Biochemist: The target is a calcineurin-like phosphoesterase domain-containing protein from the Terrabacteria group.

Target sequence: MVYITGDIHGDPRDLLRFSEAHSLTADDTIIILGDTGFNFYLHGRDRKAKKLAARIPATLLCIHGNHEARPQSLPELYHEEQRFGGAVMTEDAFPNILFAVDGEIYDIEGFSTIAIGGAYSIDAQWRRENGIPWFPDEQPSAQTKQRAERVLSERSWKVDVVLSHTCPAKYTPTETYFPGIDQSKVDKSTENWLDTIEDRLTYQRWYCGHWHINKHIDRIDFLFGDVEEFAAGLKH

Starting minibinder: GIAYQAYQAQFEADEGGIEDDEITKDLKELIKLFNQYLDMGDDVDEEEEKKYLDLKKRFKELKKKLREKMIKALQ

The predicted pose of the binder on its target:
Amino acid sequence: MVYITGDIHGDPRDLLRFSEAHSLTADDTIIILGDTGFNFYLHGRDRKAKKLAARIPATLLCIHGNHEARPQSLPELYHEEQRFGGAVMTEDAFPNILFAVDGEIYDIEGFSTIAIGGAYSIDAQWRRENGIPWFPDEQPSAQTKQRAERVLSERSWKVDVVLSHTCPAKYTPTETYFPGIDQSKVDKSTENWLDTIEDRLTYQRWYCGHWHINKHIDRIDFLFGDVEEFAAGLKH
Amino acid sequence: GIAYQAYQAQFEADEGGIEDDEITKDLKELIKLFNQYLDMGDDVDEEEEKKYLDLKKRFKELKKKLREKMIKALQ
Repeated sequence: MVYITGDIHGDPRDLLRFSEAHSLTADDTIIILGDTGFNFYLHGRDRKAKKLAARIPATLLCIHGNHEARPQSLPELYHEEQRFGGAVMTEDAFPNILFAVDGEIYDIEGFSTIAIGGAYSIDAQWRRENGIPWFPDEQPSAQTKQRAERVLSERSWKVDVVLSHTCPAKYTPTETYFPGIDQSKVDKSTENWLDTIEDRLTYQRWYCGHWHINKHIDRIDFLFGDVEEFAAGLKH
Repeated sequence: GIAYQAYQAQFEADEGGIEDDEITKDLKELIKLFNQYLDMGDDVDEEEEKKYLDLKKRFKELKKKLREKMIKALQ
């Protein structure tokens, strides 16, 4: 069975409880829509979360968020592997934790599924000023955007499912905005680019994290804390 | 990490103009305690789970106080 959830921020305990309650095995998968917290401190502090997550018997397929280092920036730890018909990044110490590669299309339960991680951090400057890690490659690069568009074009702009950390700009859950933040200073380039993808793409469902809300609107599902069955009700 | 949510709350307090408040001082102490918990090692046993749950409860209470103060400050 494949399940899906939003941001866990280095606390896999709810997923561990879910796995026990549902008797998950190595044949099961949990998709995490970014901000796993597994590569935030880049030191021993990250290992506590990873060791807890390694107790989950299911495969964890993680989308890149905006509060973690990309596995590609950690080549002494991470290597590429083929899973779900596409490239994933994994480390030997925690083999059940897999990170999707942005722009890769996977086969998940027979559904063509594209992963597009990353988002802008509104607290980026604050984190730098306070000595808290911030990662300059958090948003998709121009090369990543070009790759994603090329891969979608090769599929005639058709996939079944999109997995992203943030969302298309037109679906931004503005009710989650923090009132002290000047939105005119927020970099919305990732969301604006995802709008151009959503406008052109034929798809059945789009899963998002990042916004810390559980919400369904049109074909867009926002997840935070809730664990759902992947692609429930979708047609092959 | 775990301490990220506490960092986020501190960022929100700072941007909301609640710097140098008792709440922000308590948040900084809580962040210190989360970091000490993370530095105790990477194994998870009953004692560490109890410590984590205590810190999580204290953070939840403090976050609620912060939210209430921020709503009043914006009125």

Structural biologist: These structures and binding outcomes are computed rather than measured, so experiments could disagree.

Biochemist: The first step is Q5M in binder helix 1, where the glutamine rests against target H9. What's the verdict?

Structural biologist: Favourable: predicted binding improves, and Q5M enters the baseline. Methionine keeps the H9 contact and adds target H212. Its flexible, nonpolar side chain probably fits against these histidine rings better than an amide.

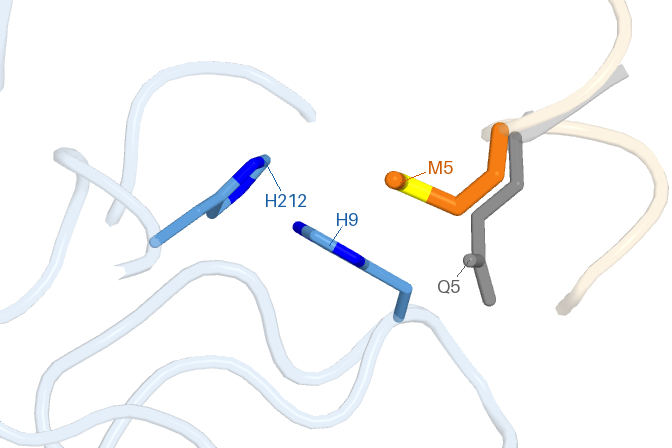
Q5M beside target H9 and H212, with the old side chain gray, the new one orange and target residues blue. Only one of the repeated predictions is pictured each time, with dashes for its possible hydrogen bonds; the text goes by what most predictions agree on, which may be fewer bonds.

Biochemist: In helix 3, binder M70 lies along target F178, P179 and G180. Is M70V a gain-of-affinity mutation?

Structural biologist: No, it reduces predicted affinity, so M70 stays. Valine touches only target P179, and is probably too short to cover this nonpolar stretch of loop.

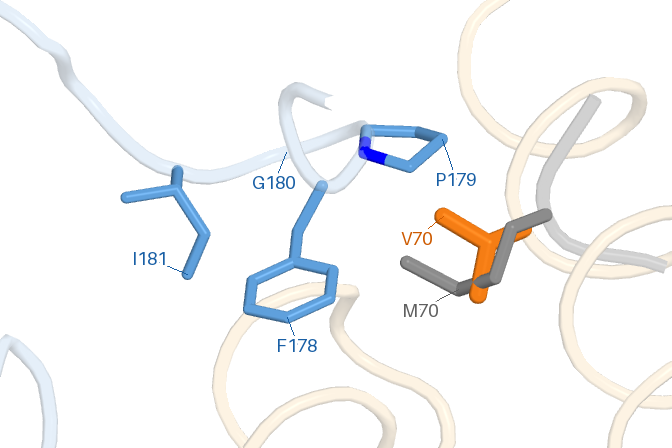
M70V with target F178, P179, G180 and I181.

Biochemist: Binder Q8, in helix 1, just grazes target H212. Should I expect Q8Y to boost binding?

Structural biologist: No, expect a decline, which leaves the baseline as it is. Tyrosine reaches target I122 and D123, but binder K63 and R67 lose target F178, and binder L38 loses target Y41. Those losses may outweigh the local gain.

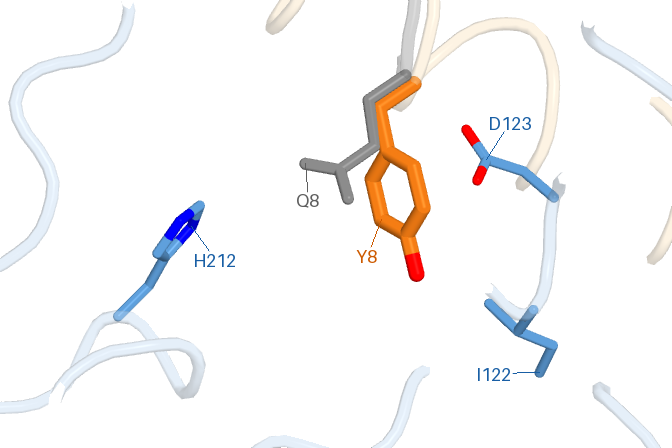
Q8Y with target I122, D123 and H212.

Biochemist: Binder Y7 in helix 1 contacts target W126 and I132, binder Q8 brushes target H212, and binder F34 in helix 2 has no stable partner. Is Y7D+Q8Y+F34Q something I'd regret ordering?

Structural biologist: No, it improves modelled binding, and all three join the baseline. D7 keeps the old tyrosine's partners, Y8 meets target I122 and D123, and Q34 remains unengaged. The binder shifts, and the backbone of its D39, G41 and D42 gains hydrogen bonds to target K48, R13 and R55, respectively. Q8Y was unfavourable alone, so context seems to matter, but no single mutation can take the credit.

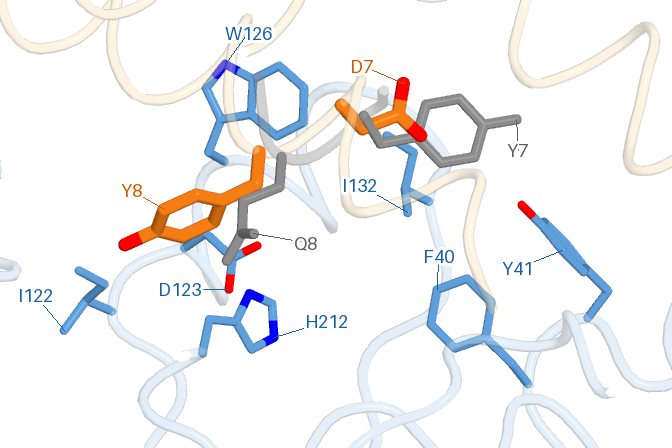
Y7D and Q8Y amid target residues including I122, D123, W126 and I132.

Biochemist: In helix 1, binder Y8 and F11 share target I122 and D123, and F11 also covers target W126 and I181. In helix 2, binder L38 meets target D11. Would you expect Y8Q+F11L+L38V to destabilise the complex?

Structural biologist: Yes, the complex is predicted to be less stable, so the baseline stands. Q8 has no lasting contact, L11 misses target I181, and V38 engages target R45 and K48 instead. Removing the aromatic rings may cost nonpolar packing, though the mutations' effects can't be separated.

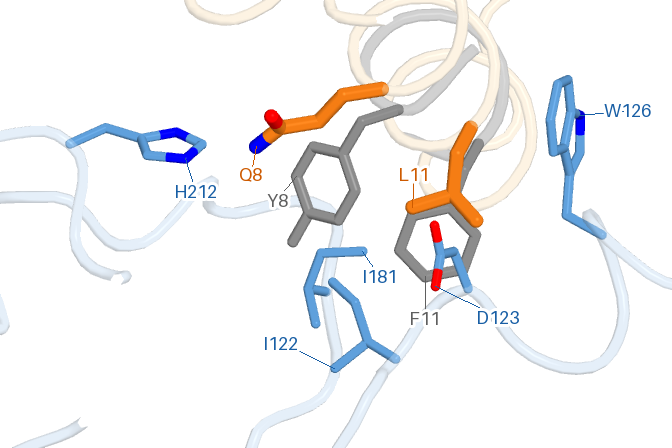
F11L and Y8Q with target I122, D123, W126, I181 and H212.

Biochemist: Binder loop residue V44 only skims target R13, L16 and R55. If I drop V44D from the panel, would I miss a better binder?

Structural biologist: No, it's predicted to bind about the same, and V44 stays. Aspartate forms a salt bridge with target R55, but the cost of stripping water from the charges may cancel the attraction.

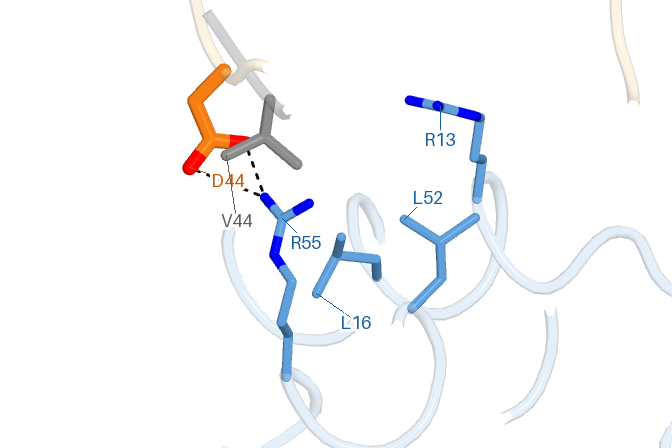
V44D with target R13, L16, L52 and R55.

Biochemist: In helix 1, binder D7 touches target W126 and I132, and binder E12 touches target F178. Binder R67 in helix 3 also meets F178 and hydrogen-bonds to the backbone of target T176. What's the verdict on D7I+E12K+R67K?

Structural biologist: Very unfavourable, with much weaker predicted binding, so none is kept. The binder repositions: I7 moves to target I122, F178 and I181, K12 disengages, and K67 retains only F178. Binder Y4 also leaves target H9 and F40. The rearrangement may be responsible, but I can't assign it to one mutation.

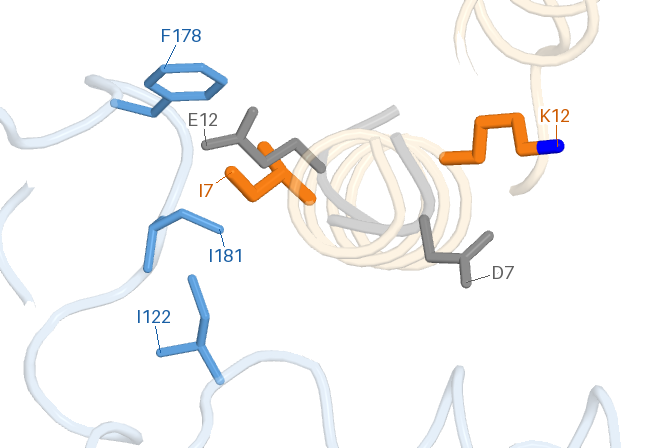
D7I and E12K near target I122, F178 and I181, with the old binder overlaid on the new pose.

Biochemist: Y4, in the binder's N-terminal loop, nestles among target H9, D35, F40 and H67. Is Y4H a gain-of-affinity mutation?

Structural biologist: No, computed affinity is essentially unchanged, and Y4 remains. Histidine sits against target F40 and Y41 and hydrogen-bonds to the latter. A smaller ring with a new polar contact seems to be an even trade.

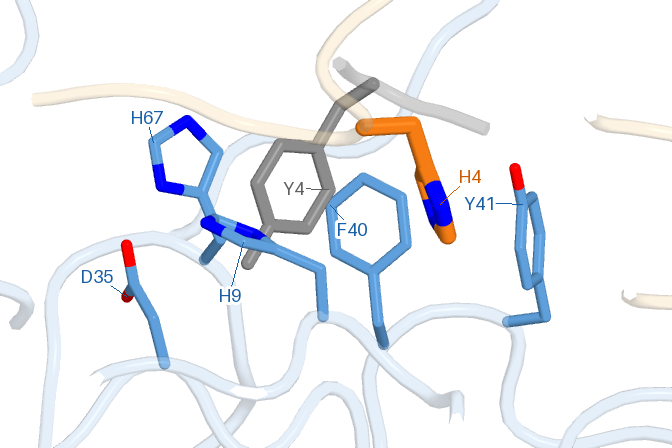
Y4H with target H9, D35, F40, Y41 and H67.

Biochemist: Back in helix 1, binder F11 spans target I122, D123, W126 and I181. Should I expect F11I to boost binding?

Structural biologist: No, a decline is expected, so F11 stays. Isoleucine holds target D123 and W126 but loses I122 and I181. Being hydrophobic apparently isn't enough: bridging this patch seems to take the reach of the phenyl ring.

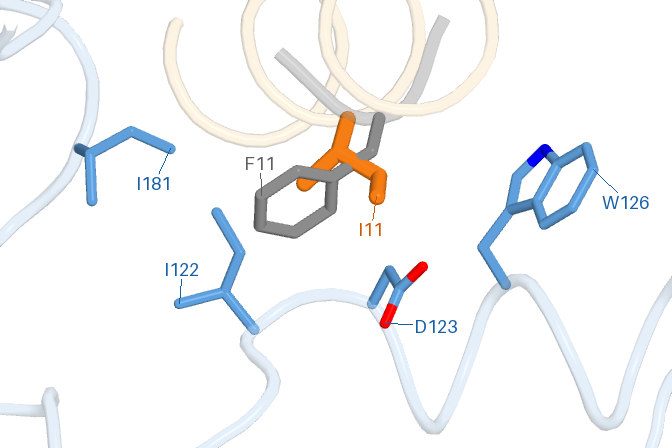
F11I with target I122, D123, W126 and I181.

Biochemist: I2, in the binder's N-terminal loop, makes only glancing contact with target H9. Would I regret ordering I2T?

Structural biologist: Probably; predicted binding gets far worse, and the baseline keeps I2. Threonine brushes H9 just as lightly, so the contacts don't explain the drop.

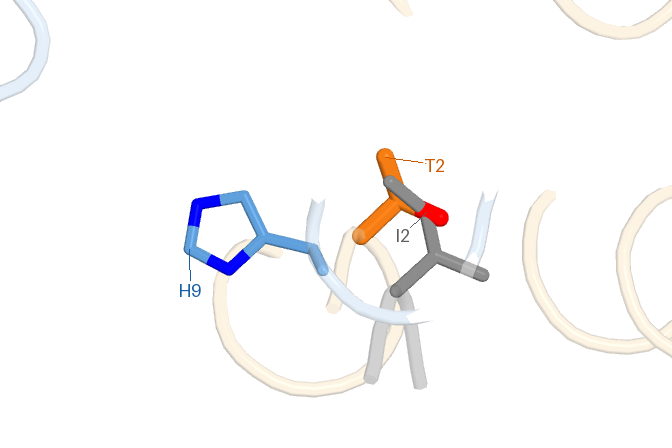
I2T beside target H9.

Biochemist: Suppose I change that same I2 together with binder Y4, which meets target H9, D35, F40 and H67, and binder D7, which meets target W126 and I132. Would you expect I2Y+Y4H+D7L to destabilise the complex?

Structural biologist: Yes, the modelled complex is less stable, and the set is left behind. Y2 takes up target H9, F40 and H67, while H4 keeps only F40 and L7 only W126. Y4H was neutral alone, which suggests the cost comes from the other mutations or from the combination.

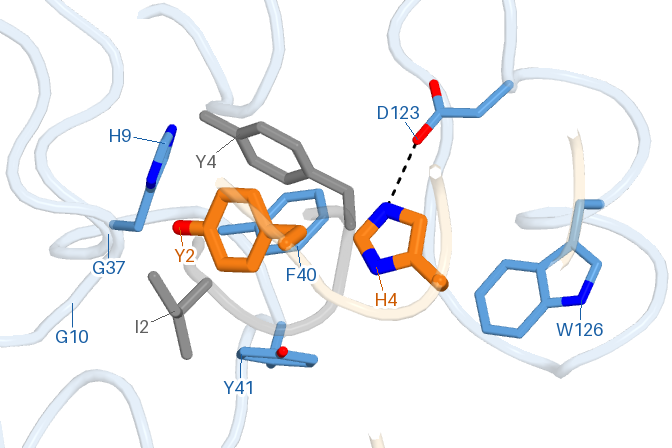
Y4H and I2Y near target residues including H9, F40 and Y41, with the old binder overlaid on the new pose.

Biochemist: Binder loop residue M40 makes a backbone hydrogen bond to target K48. Would dropping M40Q from the panel mean missing a better binder?

Structural biologist: No, drop it; predicted binding declines. Q40 finds no steady partner, the binder shifts, and its D39, G41 and D42 lose their backbone bonds to target K48, R13 and R55. Methionine may help set the loop's shape, even though its own contact is through the backbone.

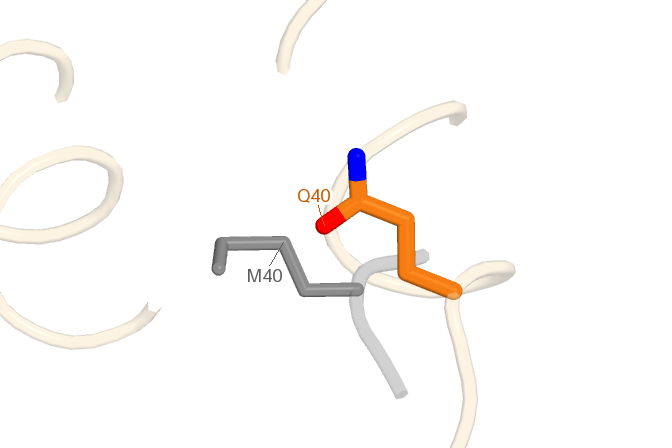
M40Q with the old binder overlaid on the new pose and no target residue near enough to draw.

Biochemist: In helix 3, binder R67 bonds to the backbone of target T176 and leans on target F178. What's the verdict on R67L?

Structural biologist: Neutral. Predicted binding is about the same, so R67 stays. Leucine gives up those contacts, while elsewhere binder V44 gains target L16 and binder K56 loses its salt bridge to target D14. The arginine's contacts seem dispensable.

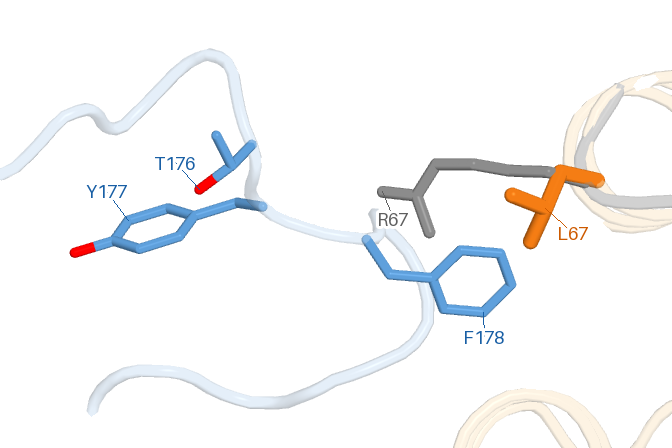
R67L with target T176, Y177 and F178.

Biochemist: Returning to binder Y4, set among target H9, D35, F40 and H67, is Y4T a gain-of-affinity mutation?

Structural biologist: No, it sharply reduces predicted affinity and isn't kept. Threonine scarcely reaches target H9 and H212. Since histidine was tolerated, this site probably needs a ring to lie against the target's aromatic side chains, and a hydroxyl on a short side chain can't substitute.

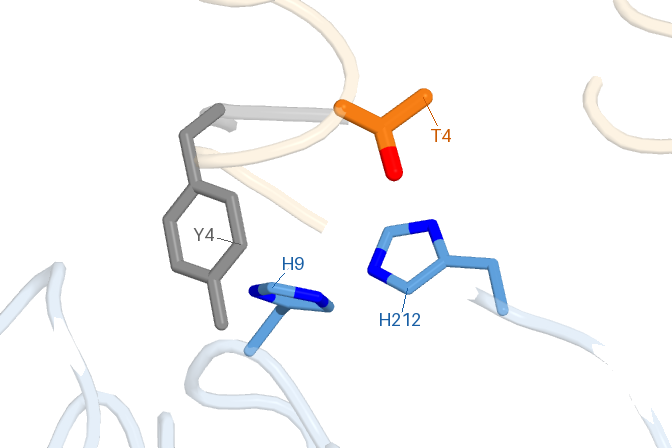
Y4T near target H9 and H212, with the old binder overlaid on the new pose.

Biochemist: G1, at the binder's tip, skims target H9, G10 and Y41. Binder D7 contacts target W126 and I132, and binder F11 covers target I122, D123, W126 and I181. Should I expect G1S+D7T+F11Q to boost binding?

Structural biologist: No, expect a steep decline; the baseline holds. The binder moves, with S1 grazing target H212 and T7 touching target I122 and I181. T7 hydrogen-bonds to the target backbone at I122 and D123, and Q11 does so at D182. These bonds may be poor compensation for the phenyl ring, although this step doesn't isolate F11Q.

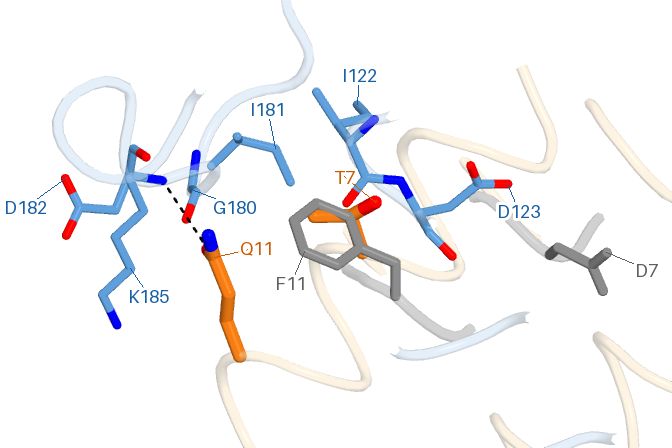
F11Q and D7T near target residues including I122, D123, I181 and D182, with the old binder overlaid on the new pose.

Biochemist: Binder E12, in helix 1, lies against target F178. Is E12L something I'd regret ordering?

Structural biologist: No, it improves predicted binding and joins the baseline. Leucine contacts target I181 as well as F178, a nonpolar surface that probably suits it better than a carboxylate. Some polar contacts change elsewhere too, with new hydrogen bonds from binder A3 to target H9 and from binder Y37 to target G10 and D11.

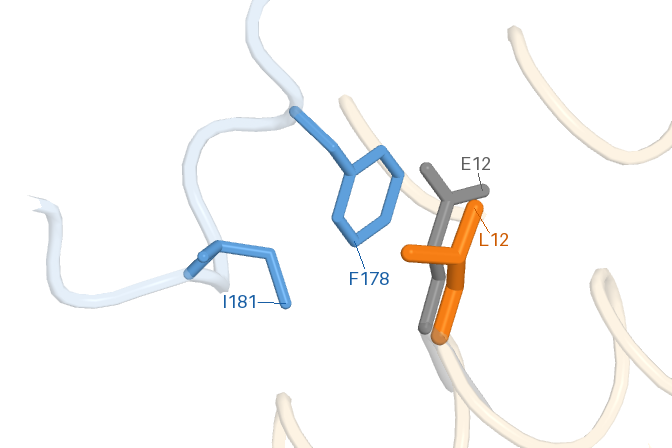
E12L with target F178 and I181.

Biochemist: With binder L12 now against target F178 and I181, would you expect L12Q to destabilise the complex?

Structural biologist: Yes, predicted stability falls, so L12 stays. Glutamine retains only F178, and those new bonds from binder A3 and Y37 disappear. Since glutamine is uncharged too, leucine's advantage probably involves nonpolar packing beyond simply removing a charge.

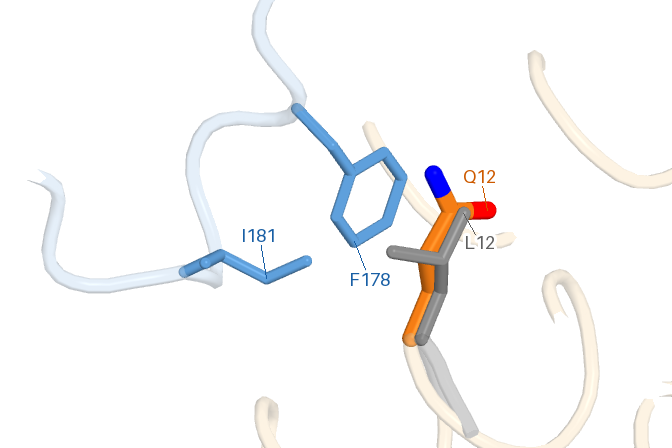
L12Q with target F178 and I181.

Biochemist: Which design comes out best overall?

Structural biologist: The one carrying Q5M+Y7D+Q8Y+E12L+F34Q. It is predicted to bind far better than the start, and its interface is modelled with confidence.

Final sequence: GIAYMADYAQFLADEGGIEDDEITKDLKELIKLQNQYLDMGDDVDEEEEKKYLDLKKRFKELKKKLREKMIKALQ

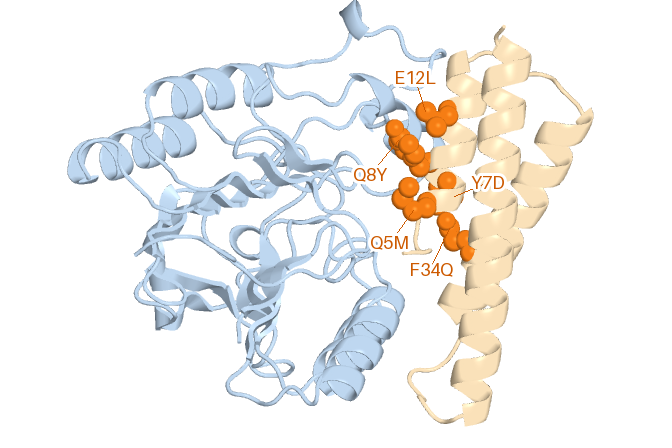
The whole final complex, with the target pale blue, the binder pale orange and side chains that differ from the start as orange spheres.

Biochemist: So what does this target want from a binder?

Structural biologist: The predictions favour aromatic and nonpolar side chains large enough to span neighbouring target residues. Binder position 4 wants a ring, tyrosine or histidine, near target F40, and position 5 does well with methionine against target H9 and H212. Phenylalanine at 11 bridges target I122, W126 and I181, leucine at 12 covers target F178 and I181, and methionine at 70 reaches F178 too.

They also favour keeping binder I2, for unclear reasons, and binder M40, whose loop offers backbone hydrogen bonds to target R13, K48 and R55. Binder D7, Y8 and Q34 are supported only as a set.

The predictions argue against short, branched replacements at binder positions 4, 11 and 70, and against polar side chains at 12. Nor do they reward every added contact: a salt bridge from position 44 brings no computed gain, and new packing may not pay if it disturbs the rest of the interface.